The target is an antibiotic biosynthesis monooxygenase family protein from Actinomycetes, or possibly one domain of it: MITLDGFDGALPLPAQLDALDIDQLGGAVTVVNVFVAPEGKKEEVVAAWTLDAKIMQAQQGYVRAQLYSAPGDSPVLVNVAVWESAAALATAINNIEFRQTLARYPDGTISHPQMVQPVAIPGVCGT

The starting binder is a nanobody: EVQLVESGGGVVQPGGSLRLSCVASRITFDPLFMAWYRQTPGNQRDWLATISDEGRSYYADSVKGRFTVSRDNAKNTVYLQMNSLRPEDTALYYCRDWLSDYWGQGTLVTVSS

Predicted structure:
Amino acid sequence: MITLDGFDGALPLPAQLDALDIDQLGGAVTVVNVFVAPEGKKEEVVAAWTLDAKIMQAQQGYVRAQLYSAPGDSPVLVNVAVWESAAALATAINNIEFRQTLARYPDGTISHPQMVQPVAIPGVCGT
Amino acid sequence: EVQLVESGGGVVQPGGSLRLSCVASRITFDPLFMAWYRQTPGNQRDWLATISDEGRSYYADSVKGRFTVSRDNAKNTVYLQMNSLRPEDTALYYCRDWLSDYWGQGTLVTVSS
Repeated sequence: MITLDGFDGALPLPAQLDALDIDQLGGAVTVVNVFVAPEGKKEEVVAAWTLDAKIMQAQQGYVRAQLYSAPGDSPVLVNVAVWESAAALATAINNIEFRQTLARYPDGTISHPQMVQPVAIPGVCGT
Repeated sequence: EVQLVESGGGVVQPGGSLRLSCVASRITFDPLFMAWYRQTPGNQRDWLATISDEGRSYYADSVKGRFTVSRDNAKNTVYLQMNSLRPEDTALYYCRDWLSDYWGQGTLVTVSS
């Protein structure tokens, strides 16, 4: 079973969405999701992610996603996915086909998703 | 389809305690997250607490320290222990699987002297 708890001190994704008034949150949102694959199972995690990404690509409000692999022997993968709004993201994660893809991840897969938005710092980033 | 039934509401004095229960009537789902919400008339539902399938719990600031969420997987049941109740805790209380769009009828908690 995949573990979807947040990092220490952070809310898991469902609670992140529940704790916000997502209809009042403006602008696109990004989900940064850090995976830790079980020993020897990194390619299986990529395969499971591929299935879930195809379902998510079809959802209204999907913008783009990129899966990154930590180089070398590291078990870490990072997904960066952009949605038009928090509401679109909330609807997409309630899709039953997406829920069914979660069972495709190898047992012991850890996932730490965090919803974020750009910070605009003049002269540095996000402007 | 997971069906969830809330119970344990009632009338209680300020400072009192109640324990709410949420029983899943279908066990073909293994919900990763279960959550409690409350709603007062004319307002949207407020999130209160979430519990993961591994037993980690998360709370809204308004109830932290007073409410405790727990689960008994053998009984397919999630609980909300509410202590130090205040009149502003009067509401209709709901539980929900994270991925469900189902809202049951809830269980009413009234805190009044």

The site combines the target's N-terminal loop, including L4, D5, L11 and P12, with helical stretches bearing P14, D18, I93, N94 and R99. Residues are numbered sequentially along each chain, not by an antibody scheme, and all mutations are in the binder. Every structure and change in binding here comes from a computational model, not a measurement.

## Variant 1: Y58F

Y58, in CDR2, rests against target L11 and P12. Does Y58F make the nanobody a weaker binder?

Result: Yes, it is predicted to be weaker, and the model cannot place it reliably. Only a hydroxyl is removed, and it had no identified hydrogen bond, so the contacts do not explain the loss.

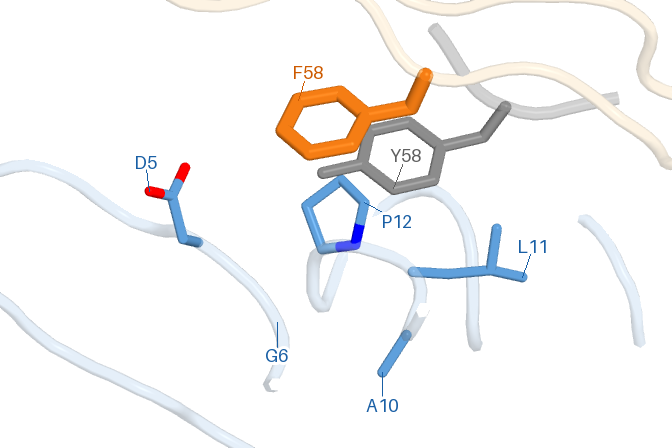
Y58F near target L11 and P12, with the old side chain gray, the new one orange and target residues blue. Dashes in these pictures mark polar contacts in a single prediction; the discussion ignores those that don't recur across predictions.

## Variant 2: S52F and D97E

S52 in CDR2 hydrogen-bonds to target D5, and D97 in CDR3 forms a salt bridge with target R99. What verdict would you give S52F with D97E?

Result: Unfavourable; predicted binding goes down, and the pose is uncertain. Phenylalanine cannot keep serine's hydrogen bond, and the longer glutamate may misalign the salt bridge. Either could be responsible.

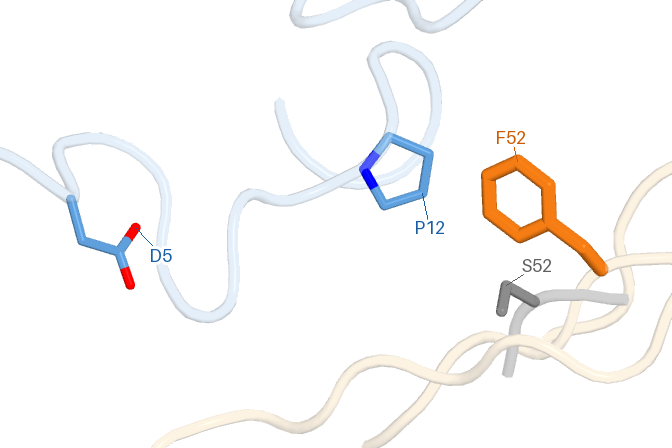
S52F beside target D5 and P12.

## Variant 3: D101N

D101, in CDR3, has no lasting contact with the target. What would you expect from D101N?

Result: Expect much stronger binding. N101 settles against target N94, and binder W98 gains packing and a backbone hydrogen bond there, although D97 loses its salt bridge to target R99. Trading a charge for a neutral amide may let CDR3 sit closer to N94. This becomes the best design so far.

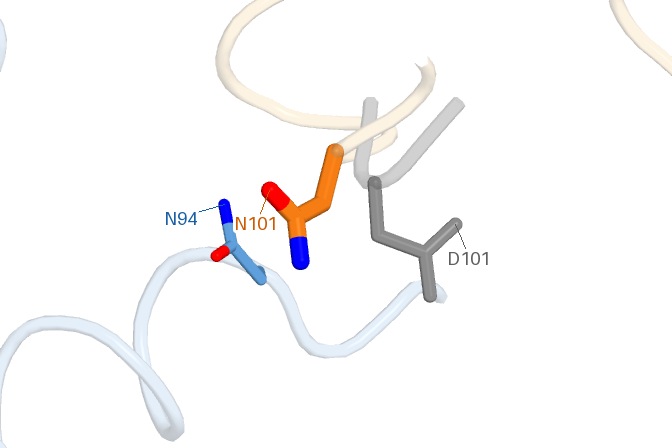
D101N beside target N94.

## Variant 4: Y58F with N101 in place

Binder Y58 still lies against target L11 and P12. Would adding Y58F to the best design so far improve it?

Result: No, it is a large predicted setback, with no dependable pose. Losing in both backgrounds suggests that the hydroxyl matters, though its role is unclear.

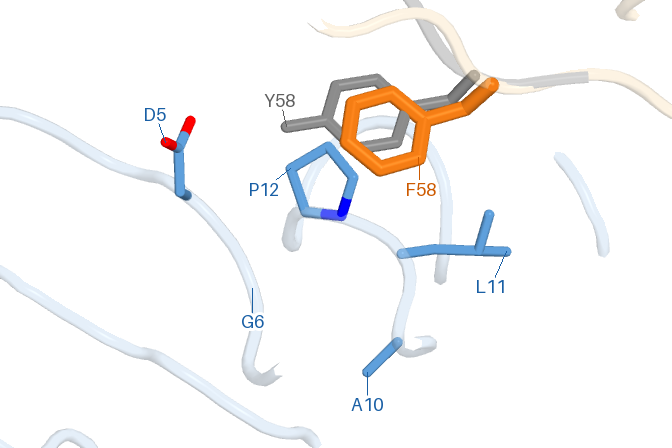
Y58F near target A10, L11 and P12.

## Variant 5: S52T and N101G

Binder S52 hydrogen-bonds to target D5, and N101 touches target N94. With S52T and N101G, would the complex be more or less stable?

Result: Much less stable in the model, which finds no convincing arrangement. Threonine keeps a hydroxyl but adds a branch, while glycine removes the amide and may loosen CDR3. Their effects cannot be separated.

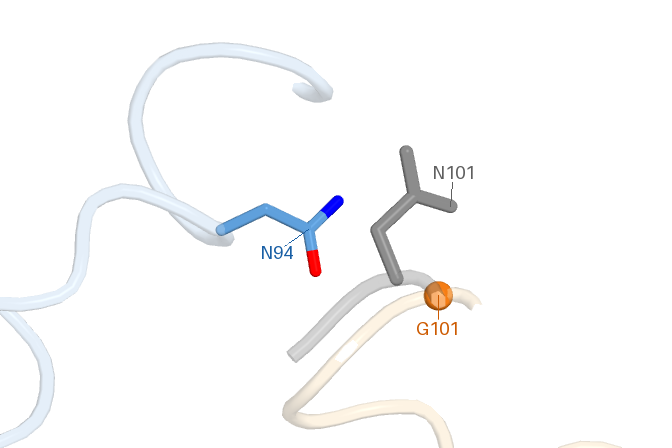
N101G near target N94.

## Variant 6: F29Y

F29, in CDR1, initially met target R99 but now makes no steady contact. Does F29Y weaken binding?

Result: Yes, predicted binding is far weaker. Y29 finds no partner either, and binder N101 loses its contact with target N94. That suggests a shifted pose, but the contacts do not show why a hydroxyl would cause it.

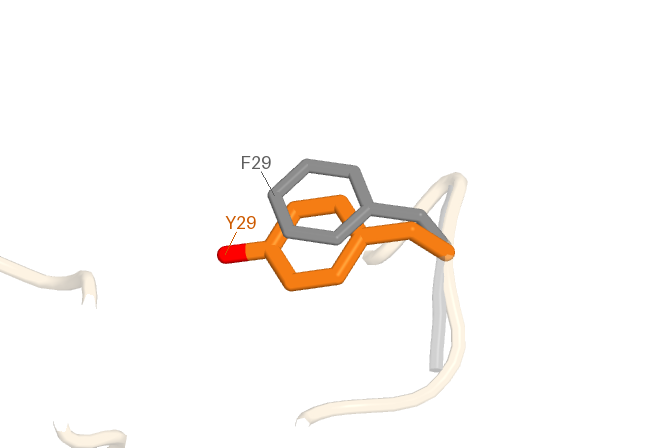
F29Y, with the old binder laid onto the new pose and no target residue close enough to draw.

## Variant 7: L32A and S52E

L32 in CDR1 leans on target L102, and S52 hydrogen-bonds to target D5. How would you judge L32A with S52E?

Result: Very unfavourable; computed binding drops sharply, and the placement is unreliable. Alanine shortens a hydrophobic side chain, and glutamate brings negative charge near D5. Both are plausible costs.

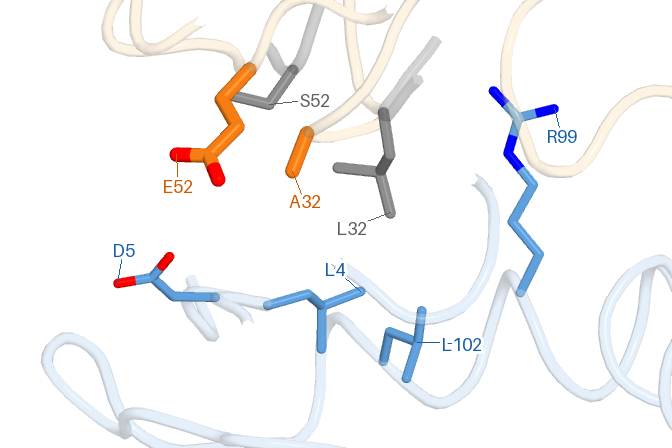
L32A and S52E near target L4, D5, R99 and L102.

## Variant 8: W98L and L99Y

In CDR3, W98 contacts target P14, L17, D18, A90, I93 and N94, hydrogen-bonding to D18 and, through backbone, to N94. Binder L99 grazes target I93, N94 and R99. What would you expect from W98L with L99Y?

Result: Expect much weaker binding, with no trustworthy pose. Leucine lacks tryptophan's broad ring and NH donor, a likely cost, but the pair does not reveal what tyrosine does alone.

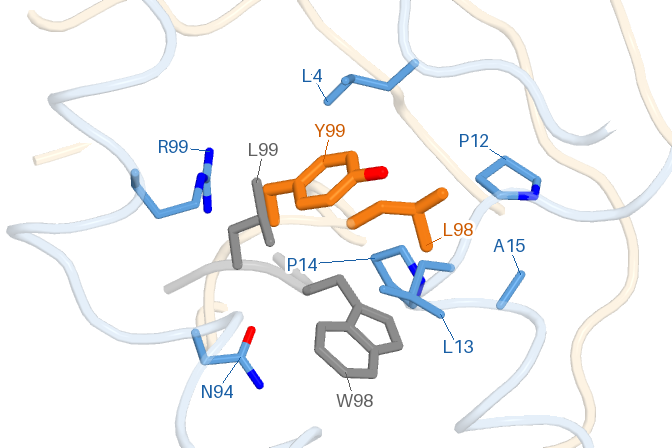
W98L and L99Y near target L4, P14, N94 and R99.

## Variant 9: D30T and L32I

In CDR1, D30 makes a backbone hydrogen bond with target R99, and L32 touches target L102. Would D30T with L32I improve the best design so far?

Result: No, a setback is predicted. T30 has no stable contact, I32 moves to target L4, and binder W47 picks up target L11. Binder N101's packing and W98's backbone bond at target N94 disappear, suggesting an unhelpful shift toward the N-terminal loop.

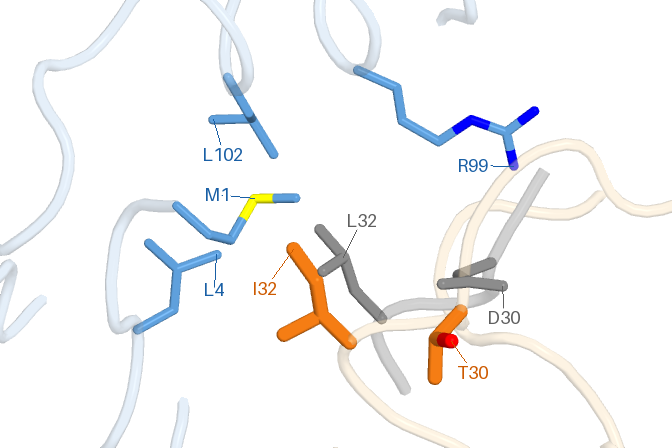
D30T and L32I near target M1, L4, R99 and L102.

## Variant 10: F33L and S52R

F33 in CDR1 sits against target L4, P12 and P14, while S52 hydrogen-bonds to target D5. Would F33L with S52R make the complex more or less stable?

Result: Far less stable by prediction, with the binding geometry unresolved. Leucine may cover the hydrophobic patch less well. Arginine complements D5 in charge but may be too long.

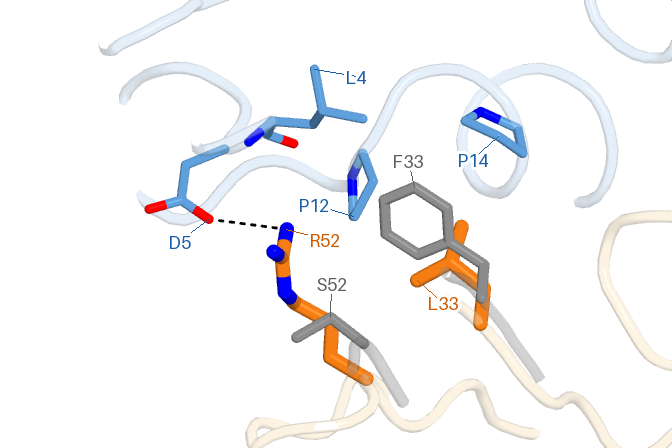
F33L and S52R near target L4, D5, P12 and P14.

## Variant 11: F29Y and L99F

Binder F29 has no steady partner, and L99 only brushes target I93, N94 and R99. Does F29Y with L99F make a weaker binder?

Result: Not weaker; predicted to be stronger, in fact. Y29 lightly touches target R99, while F99 nestles among target L4, P14, I93, F98 and R99. Since F29Y alone lost on this background, the gain probably comes from the ring at 99 filling a largely hydrophobic hollow. Both mutations are carried forward.

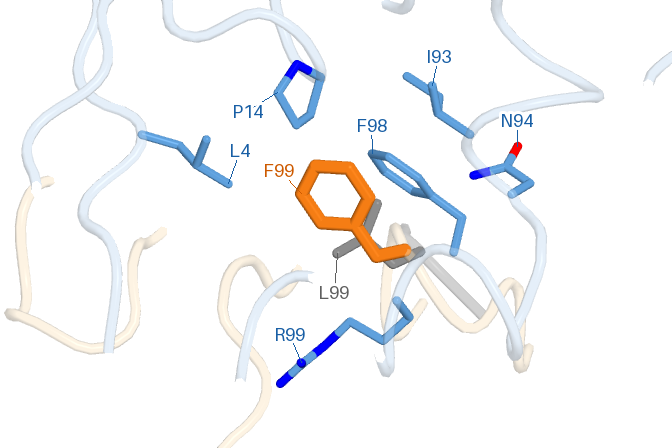
L99F among target L4, P14, I93, F98 and R99.

## Variant 12: W98F and F99T

Binder W98 spans target P14, L17, D18, I93 and N94, hydrogen-bonding to D18 and N94. Binder F99 fills the neighbouring hollow. What is your verdict on W98F with F99T?

Result: Strongly unfavourable; modelled binding falls, and no clear pose emerges. Phenylalanine cannot donate a side-chain hydrogen bond to D18, and threonine probably leaves the hollow underfilled.

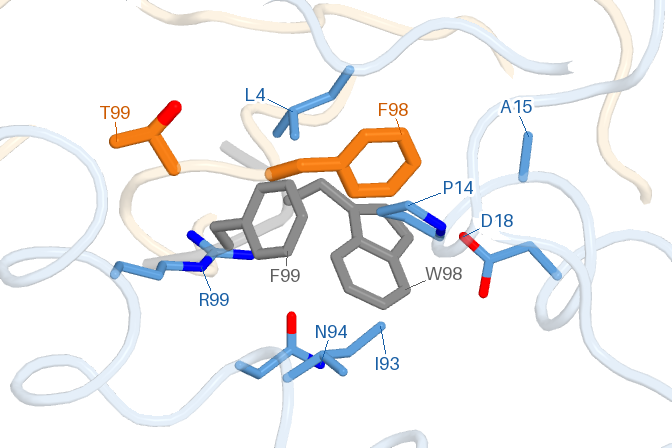
W98F and F99T near target L4, P14, D18, I93 and N94.

## Variant 13: F33T and F99M

Binder F33 covers target L4, P12 and P14, and F99 contacts target L4, P14, I93, F98 and R99. What would you expect from F33T with F99M?

Result: Expect far weaker binding, with the pose in doubt. Both rings over L4 and P14 are gone, and a small polar residue and a flexible chain probably replace them poorly.

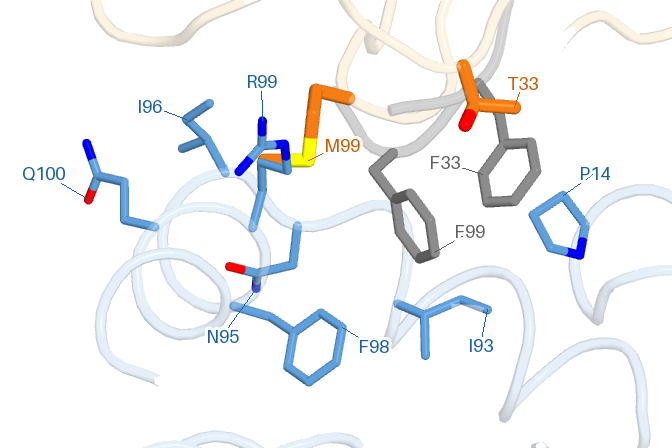
F33T and F99M, with the variant laid onto the earlier design's pose, near target P14, I93, F98 and R99.

## Variant 14: D30P and F99Y

Binder D30 now only skims target R99, and F99 occupies the hollow by target L4, P14 and F98. Would switching to D30P with F99Y be an improvement?

Result: Yes, a predicted improvement. P30 makes a backbone hydrogen bond with target R99, and binder Y29 gains target Q100. Y99 contacts target L4, P14, F98 and now L102. Proline may steady CDR1 while tyrosine preserves aromatic packing, but neither can take sole credit. Both are kept.

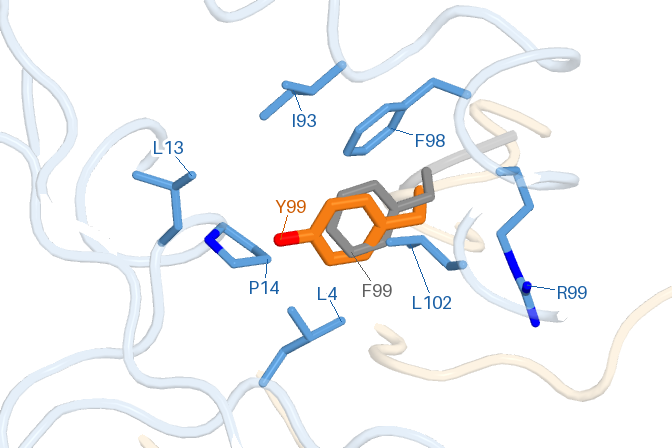
F99Y among target L4, P14, F98 and L102.

## Variant 15: S52H and W98K

Binder S52 now has only a glancing contact with target D5. W98 lies across target P14, L17, I93 and N94 and hydrogen-bonds to D18. Would S52H with W98K raise or lower the complex's stability?

Result: Computed stability is much lower, and the model settles on no firm pose. Lysine could pair with D18 but lacks a flat packing surface, and histidine may crowd D5.

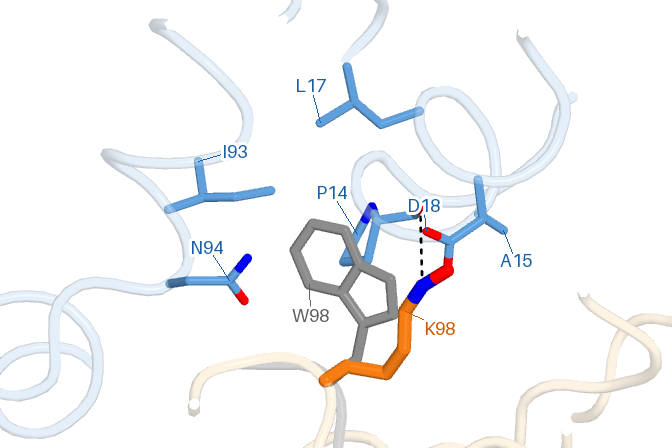
W98K near target P14, L17, D18, I93 and N94.

## Variant 16: Y58V and S100R

Binder Y58 rests on target L11 and P12, and S100 in CDR3 grazes target R99. Does Y58V with S100R weaken the binder?

Result: Yes, greatly, according to the prediction. V58 keeps both contacts, and R100 makes a backbone hydrogen bond with target R99. Binder R56 gains a bond to target A10's backbone. However, Y29 trades target R99 and Q100 for M1, and P30 loses its hydrogen bond. Displacing CDR1 may outweigh the gains.

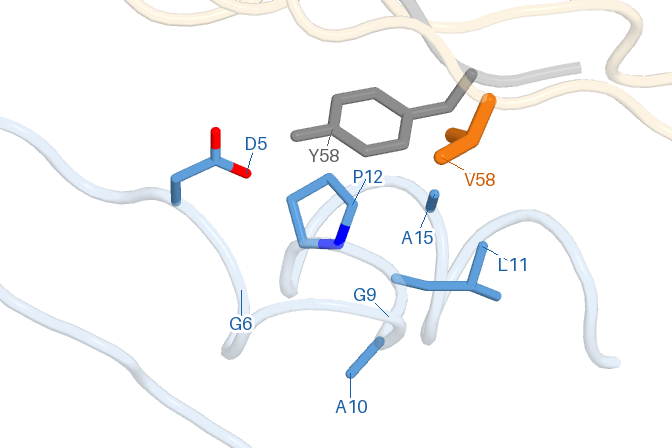
Y58V near target A10, L11 and P12.

## Variant 17: R56Y and Y99L

R56 in CDR2 brushes target D5 and G9, while binder Y99 contacts target L4, P14, F98 and L102. What verdict fits R56Y with Y99L?

Result: Highly unfavourable; predicted binding goes down, and the pose is uncertain. Leucine filled the hollow poorly before, and losing a positive charge near D5 may add to the cost.

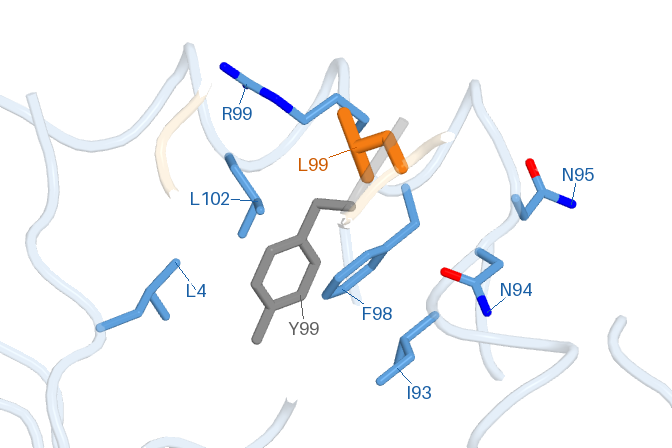
Y99L, with the variant laid onto the earlier design's pose, near target L4, F98, R99 and L102.

## Variant 18: S52G and W98Y

Binder S52 lightly touches target D5. W98 contacts target P14, L17, I93 and N94 and hydrogen-bonds to D18. What would you expect from S52G with W98Y?

Result: Expect weaker binding. G52 has no steady contact, and Y98 keeps target P14, I93 and N94 but loses L17 and D18. Tyrosine seems to replace tryptophan only partly, though the glycine may also contribute.

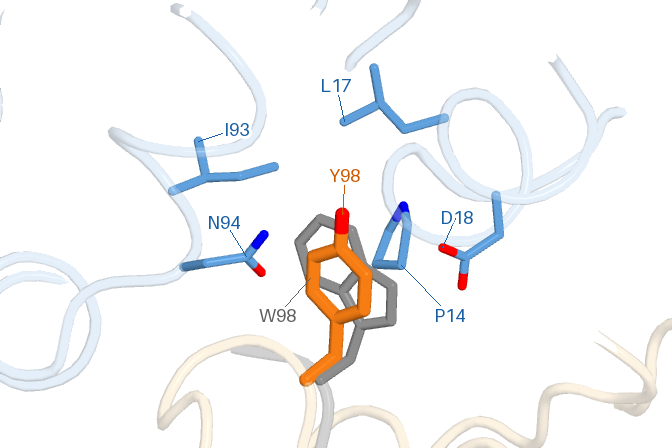
W98Y near target P14, L17, D18, I93 and N94.

## Variant 19: P30G and S57T

Binder P30 makes a backbone hydrogen bond with target R99, and S57 in CDR2 has no lasting contact. Would P30G with S57T improve the best design so far?

Result: No, the model predicts a large setback. G30 only skims R99, binder Y29 loses target Q100, and T57 gains no partner. Glycine may loosen CDR1, although an indirect effect of threonine remains possible.

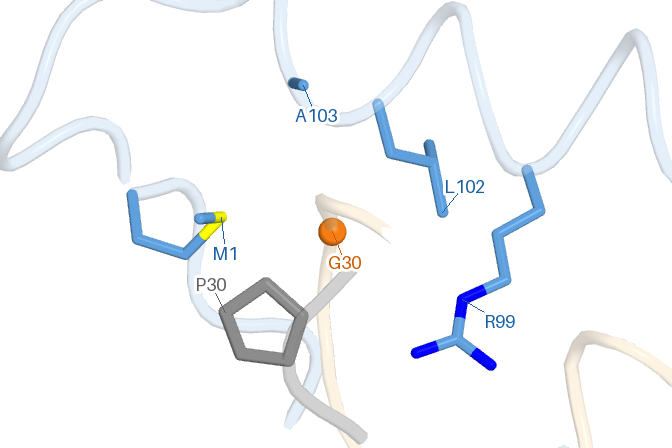
P30G, with the old binder laid onto the new pose, near target M1, R99, L102 and A103.

## What this target favors

The best design overall is variant 14, carrying F29Y, D30P, L99Y and D101N. It is predicted to bind far better than the start, with a confidently modelled interface.

Its sequence is: EVQLVESGGGVVQPGGSLRLSCVASRITYPPLFMAWYRQTPGNQRDWLATISDEGRSYYADSVKGRFTVSRDNAKNTVYLQMNSLRPEDTALYYCRDWYSNYWGQGTLVTVSS

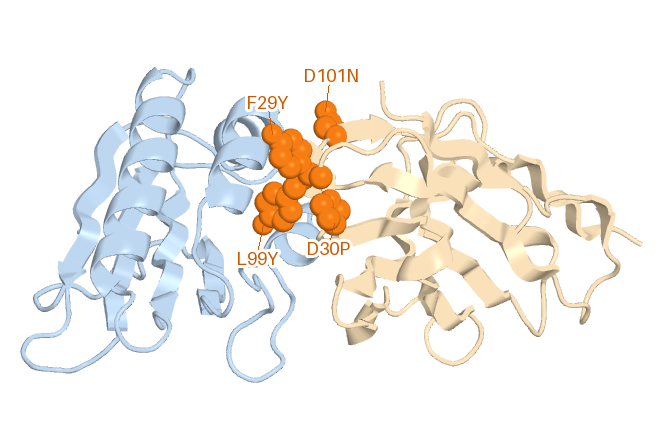
The final complex, with the target pale blue, the binder pale orange and side chains that differ from the start as orange spheres.

The predictions favor an aromatic core. Tryptophan at binder position 98 combines broad packing with a hydrogen bond to target D18. Phenylalanine or tyrosine at 99 fills the hollow by target L4, P14 and F98. Binder F33 and Y58 cover the stretch from target L4 to P14.

Polar contacts frame that core. Binder Y37 and R96 engage target D18, with W47 packed alongside, and neutral asparagine at 101 is favored over aspartate beside target N94. In CDR1, Y29, P30 and L32 meet target R99, though Y29 and P30 succeeded only alongside changes at 99.

The predictions argue against removing Y58's hydroxyl, replacing W98, giving up the rings at 33 and 99, or putting glycine at 30 or 101. Every variant that replaced S52 near target D5 also lost. Apart from Y58F, these warnings rest on paired mutations, so they are less certain for any one position.